Engineer: What is the target?

Analyst: It is the Anaeromyxobacter protein annotated as containing a putative catalytic core domain of the NTP pyrophosphohydrolase MazG.

Engineer: We start from an 89-residue minibinder.

Target: MSHADAHRAIEKEILGERAGALARAVDALERALLELASAVHGRREHRLREYLLEEACERLWFVVVQREAIGLTRHEVLYEVLRIPAEVRRAMGPRRRR

Starting binder: QFSSSIISLISGIIPFLISYLKKKHNPFAYSYLLSQVRKANGNEDSIIRAIVKAILLAVDDDDDDDDDDDDDILRRFAILLASILRRRR

Predicted complex (target, then binder):
């Protein structure tokens, strides 16, 4: 096996790990959005809805960060495909710890 | 109700997306798509999910190059496929 072949194998493994992380982050975001949507239509406690909103914001932030880590700087496709509520988009920035 | 339509749509989307990913030199989305389509083993919902996620791994609405039309096409495919998944829930 040539050194070039070994290098490509390592690079492919790293690429697979990053793609998997983003795919899992999208799954978590979809689940959080589903739970938030259920709470919005019910007579759910204000505290529960606030918690679900914060979870959705955090999951959206993770996806945005992962996309930026691989060089994607515009996220309109993400917002439109997943139907990210304006409420979630607005709240994302102020809650980041960093 | 739209099985033959959906199969036809998927069959057209995958080659278009592969061509786009090769043109953009996006190994993340390309590797993901190939792996997930293989794993799906013909499962329609799994292929649709893989296509949507590969588009989300690949599309940057950056207006600086010749790919604006392709980006819009893929964005619209992803919106359509995501809506199909939601209806089939």

Where is the site?

Analyst: It spans the target's helical face from L15 to D27, and the region from R67 to R83, including the loop from G71 to R74. All structures and binding outcomes here are computed, not measured.

Engineer: What happens with Y32R and D60N together in the binder?

Analyst: Predicted binding is greatly reduced. Y32, in helix 2, covers the target's A19 and A23, whereas arginine reaches only A23. In the binder's loop, N60 keeps hydrogen bonds to the backbone of target T73 and R74, but loses another bond to T73 and the packing against R74. Either replacement could be responsible.

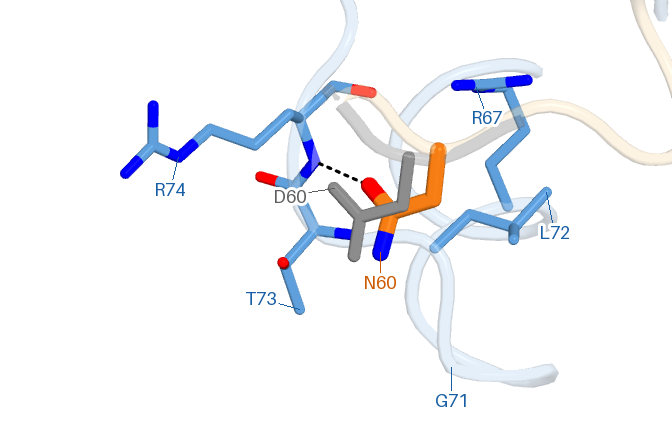
D60N is shown near target L72, T73 and R74, with the old side chain gray, the new one orange and target residues blue. These views use one predicted model apiece and draw its polar contacts as dashes; the text goes by what most predictions agree on, which may be fewer bonds.

Engineer: What about F2I, in helix 1?

Analyst: It is predicted to be neutral. Neither side chain makes lasting contact with the target, so the starting design stays.

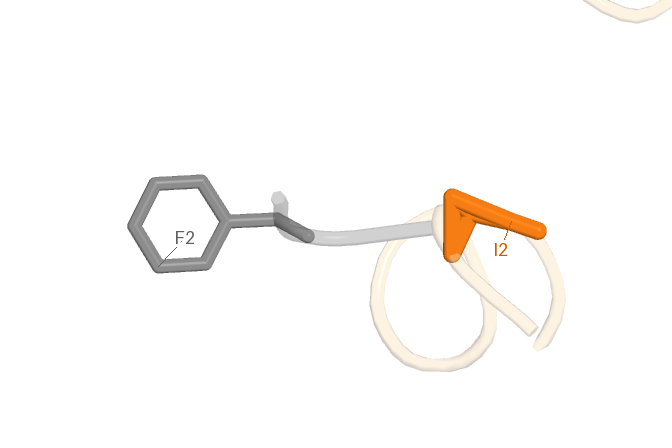
F2I is shown with the old binder overlaid on the new pose, and no target residue close enough to draw.

Engineer: And L56A, in helix 3?

Analyst: That mutant is far less likely to bind, by the model, and cannot be placed reliably. Leucine nestles among the target's V26, V77, L78 and V81, while its backbone hydrogen-bonds to R67. Alanine is probably too short to fill that hydrophobic hollow.

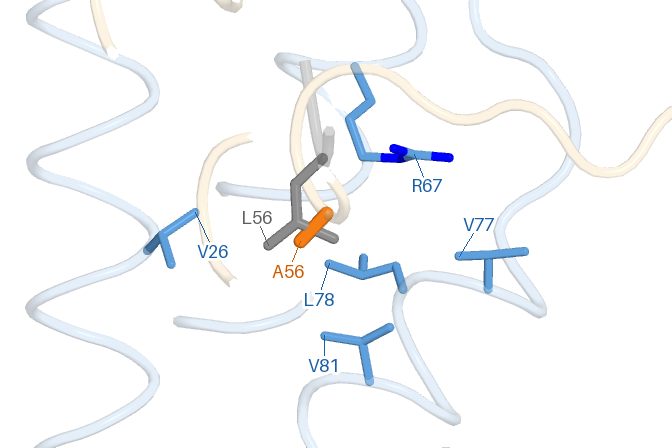
L56A is shown with target V26, R67, V77, L78 and V81.

Engineer: How does V59D fare, in the loop?

Analyst: It underperforms badly in silico, with no dependable binding arrangement. Valine rests against target V77 and hydrogen-bonds to R67 through its backbone. Shielding a carboxylate from water beside that nonpolar surface is likely costly.

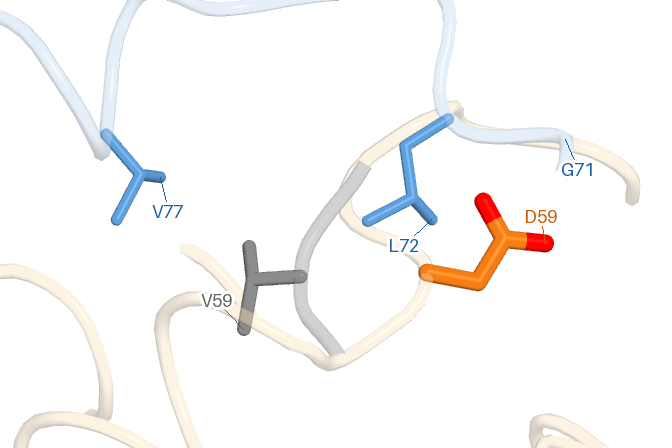
V59D is shown with target G71, L72 and V77.

Engineer: What does D60V do alone?

Analyst: It is predicted to be strongly deleterious. Valine still touches target L72, but loses the packing against R74 and all the hydrogen bonds to T73 and R74. Aspartate can accept bonds from exposed backbone NH groups, which a hydrocarbon side chain cannot, and that plausibly explains the drop.

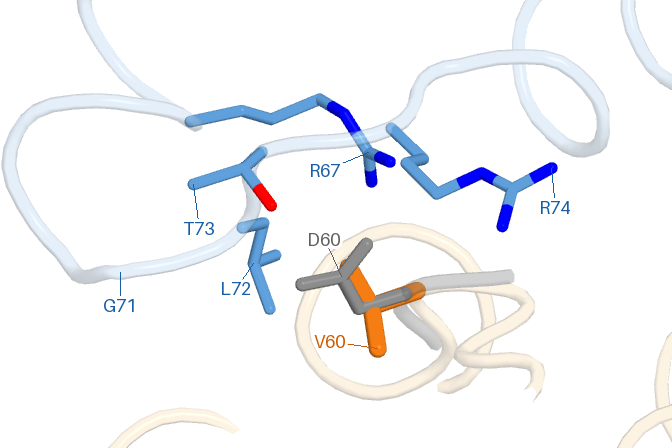
D60V is shown with target R67, G71, L72, T73 and R74.

Engineer: And A78S, in helix 4?

Analyst: Predicted binding is reduced. Both residues touch target V81, so the contacts alone don't explain it. A hydroxyl may suit that greasy neighbor poorly, and serine favors helices less than alanine does.

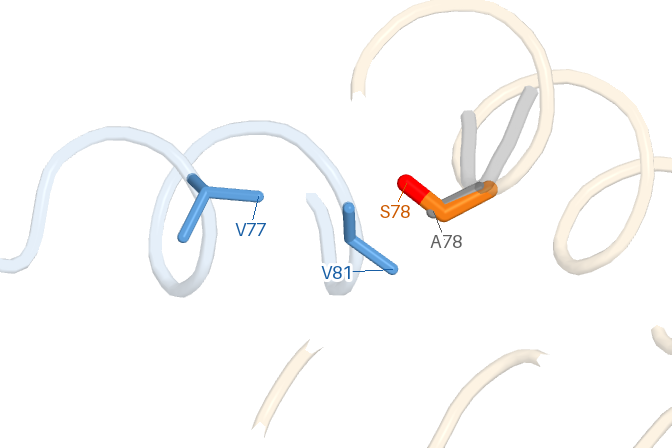
A78S is shown with target V77 and V81.

Engineer: What about D61S, in the loop?

Analyst: It outperforms the starting design in silico and becomes the best design so far. D61 hydrogen-bonds to the backbone of target V77, while serine only grazes R74, H75 and E76. Binder D60 also loses one bond to T73, but binder D62 gains packing and a salt bridge with target R74. Removing a charge near the target's E76 may let this acidic loop settle more comfortably.

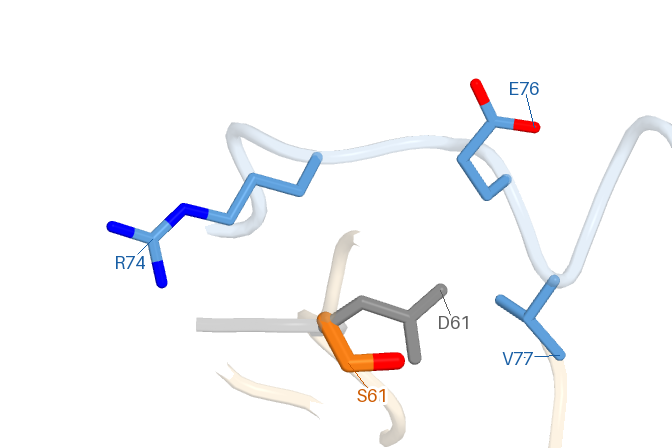
D61S is shown with target R74, E76 and V77.

Engineer: With S61 carried forward, what does I79V do?

Analyst: Predicted binding is essentially unchanged. From helix 4, valine meets target E80 and V81 just as isoleucine does, so the extra carbon seems dispensable. Binder D60 stops leaning on target R74, without evident cost. I79 stays.

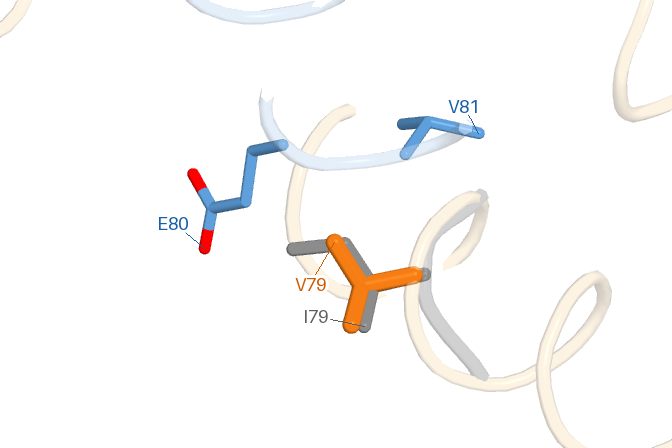
I79V is shown with target E80 and V81.

Engineer: And R86W, further along that helix?

Analyst: This mutant is less likely to bind, by the model. Although R86 lies near the like-charged target R83, it rests against that residue and hydrogen-bonds to the backbone of target V81. Tryptophan loses the bond and only brushes R83, which apparently outweighs any relief from repulsion.

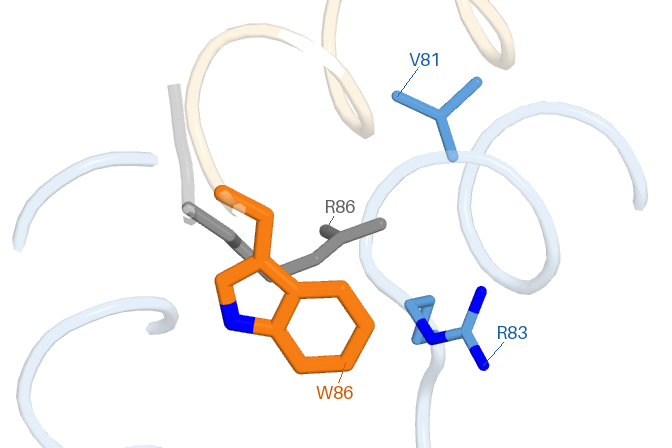
R86W is shown with target V81 and R83.

Engineer: How do F28L and V59L do together?

Analyst: The pair is predicted to be beneficial, and both join the best design so far. In helix 2, L28 keeps phenylalanine's contacts with target L15 and I70, and trades R18 for A19. L59 retains valine's contact with target V77 and the backbone bond to R67. The leucines may fit these surfaces more snugly, but neither can be credited separately.

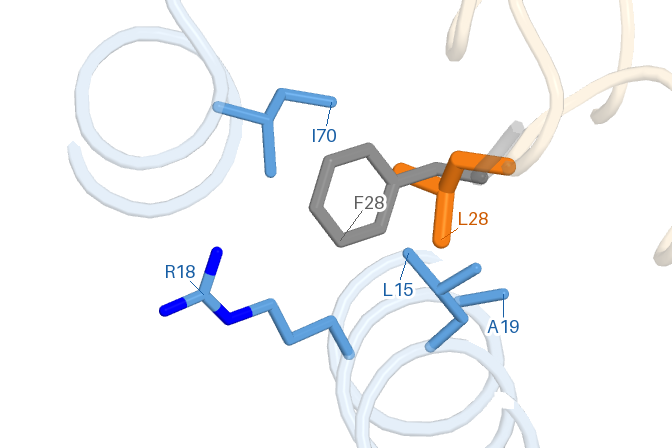
F28L is shown with target L15, R18, A19 and I70.

Engineer: What does I79V do on this new background?

Analyst: Again it is neutral in the prediction. The contacts with target E80 and V81 persist, and binder R75 adds packing against E80. Either branched side chain seems adequate, and I79 remains.

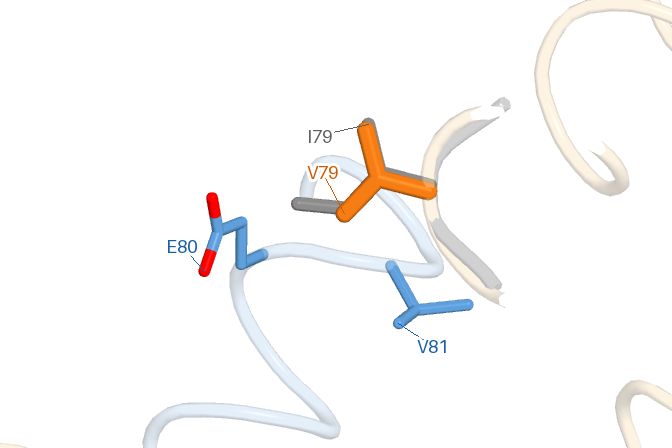
I79V is shown beside target E80 and V81.

Engineer: What about V52E with L56I, both in helix 3?

Analyst: Predicted binding is sharply reduced, and the model finds no convincing placement. V52 only skims target V81, while L56 sits against V26, L78 and V81. Glutamate brings charge to the edge of this hydrophobic patch, and isoleucine branches closer to the backbone than leucine. Either could spoil the fit.

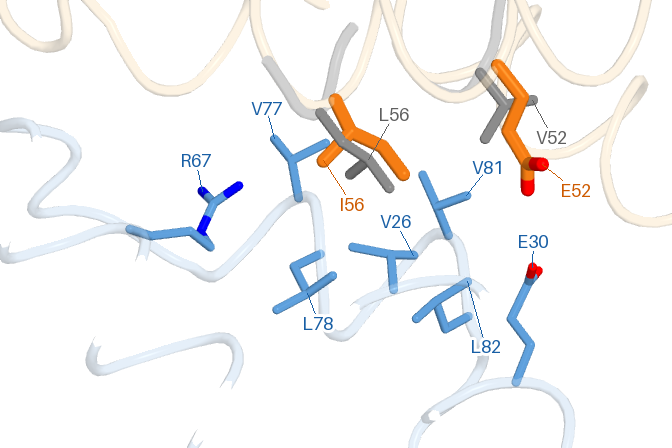
L56I and V52E are shown with target V26, E30, R67, V77, L78, V81 and L82.

Engineer: And L57M, in the same helix?

Analyst: Predicted binding is improved, making this the best design so far. Methionine keeps leucine's contacts with target A19 and L22 and adds A23. Its longer, flexible chain probably spreads better over the shallow surface these alanines form.

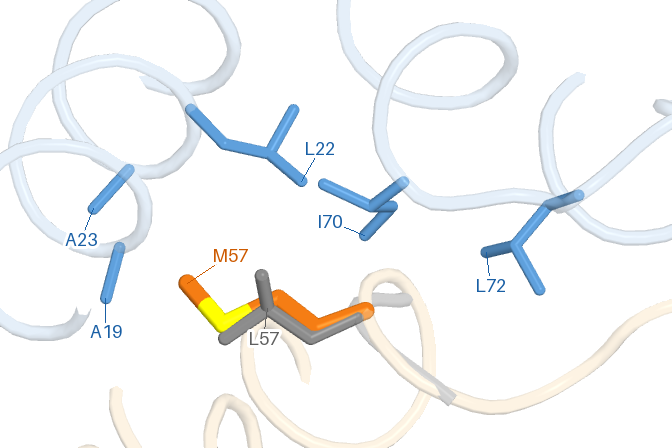
L57M is shown with target A19, L22, A23, I70 and L72.

Engineer: What does D62P do in the loop?

Analyst: It performs about equally in silico and is not kept. By now D62 touches target E76, whereas proline has no persistent partner. Binder S61 gains contact with target R74 and binder D63 forms a salt bridge to it, suggesting that neighboring loop residues can compensate.

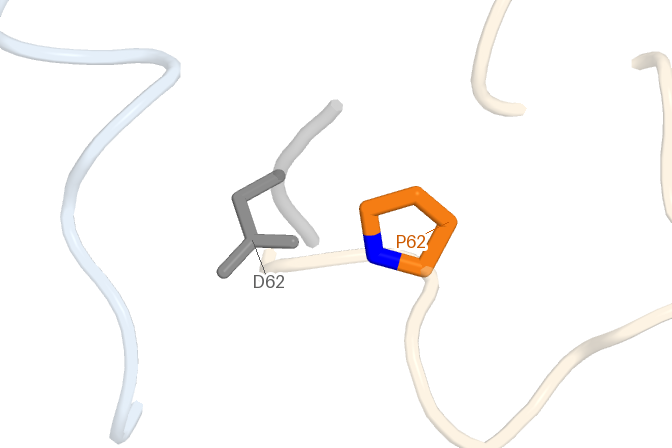
D62P is shown with the old binder overlaid on the new pose, and no target residue near enough to draw.

Engineer: And Q36S, in helix 2?

Analyst: Predicted binding holds level. Neither residue consistently reaches the target, and Q36 stays.

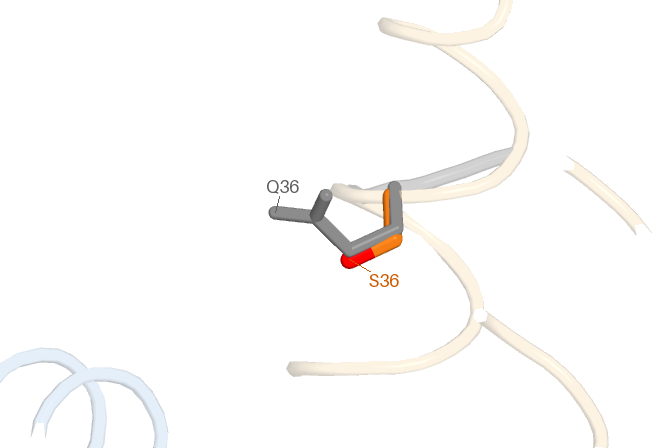
Q36S is shown, with no target residue close enough to draw.

Engineer: What about L28W with L56K?

Analyst: The mutant falls far below the best design so far in silico, and its position on the target is uncertain. L28 contacts target L15, R18, A19 and I70, where tryptophan may be too bulky. Lysine would put a charge where L56 meets target V26, L78, V81 and L82. That seems the likelier problem, though the effects cannot be separated.

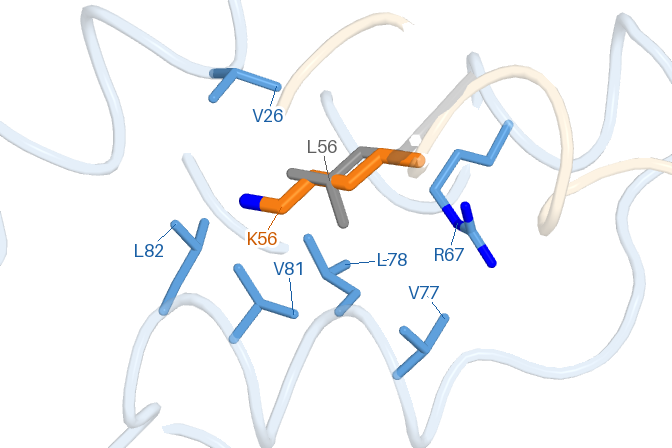
L56K is shown with target V26, R67, V77, L78, V81 and L82, with the mutant overlaid on the earlier design's pose.

Engineer: Which design is best overall?

Analyst: The one carrying F28L, L57M, V59L and D61S. Its predicted binding is greatly improved over the start, and its interface is modelled with confidence.

Final binder: QFSSSIISLISGIIPFLISYLKKKHNPLAYSYLLSQVRKANGNEDSIIRAIVKAILMALDSDDDDDDDDDDDILRRFAILLASILRRRR

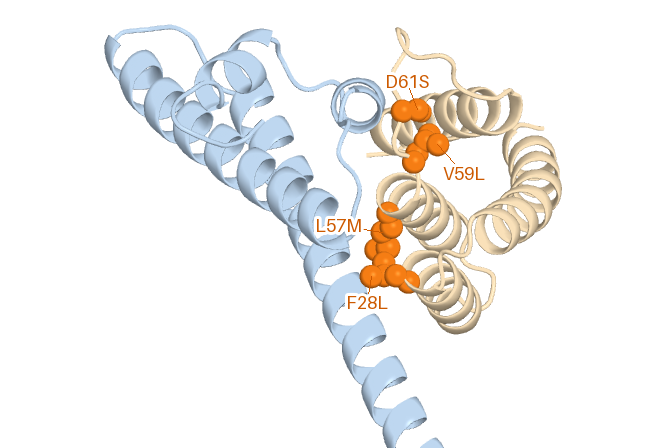
The whole final complex is shown with the target pale blue, the binder pale orange and the side chains that differ from the start as orange spheres.

Engineer: So what does this target want from a binder?

Analyst: The predictions favor a hydrophobic center with well-placed polar edges. On the binder, that means leucine at 56 against the target's V26, L78, V81 and L82, and methionine at 57 across A19, L22 and A23. Leucines at 28 and 59, favored as a pair, cover the target's L15 and I70, and its V77, respectively. Against target V81, alanine is preferred to serine at 78, and either isoleucine or valine serves at 79.

At the edges, the predictions favor binder D60 bonding to the backbone of target T73 and R74, serine over aspartate at 61, and R86 reaching the backbone of target V81. Binder K53 and R75 form salt bridges with target D27 and E80, though neither is tested by replacement. The changes to avoid are shrinking L56, putting aspartate at 59, and swapping the hydrogen-bonding side chains at 60 or 86 for hydrophobic ones.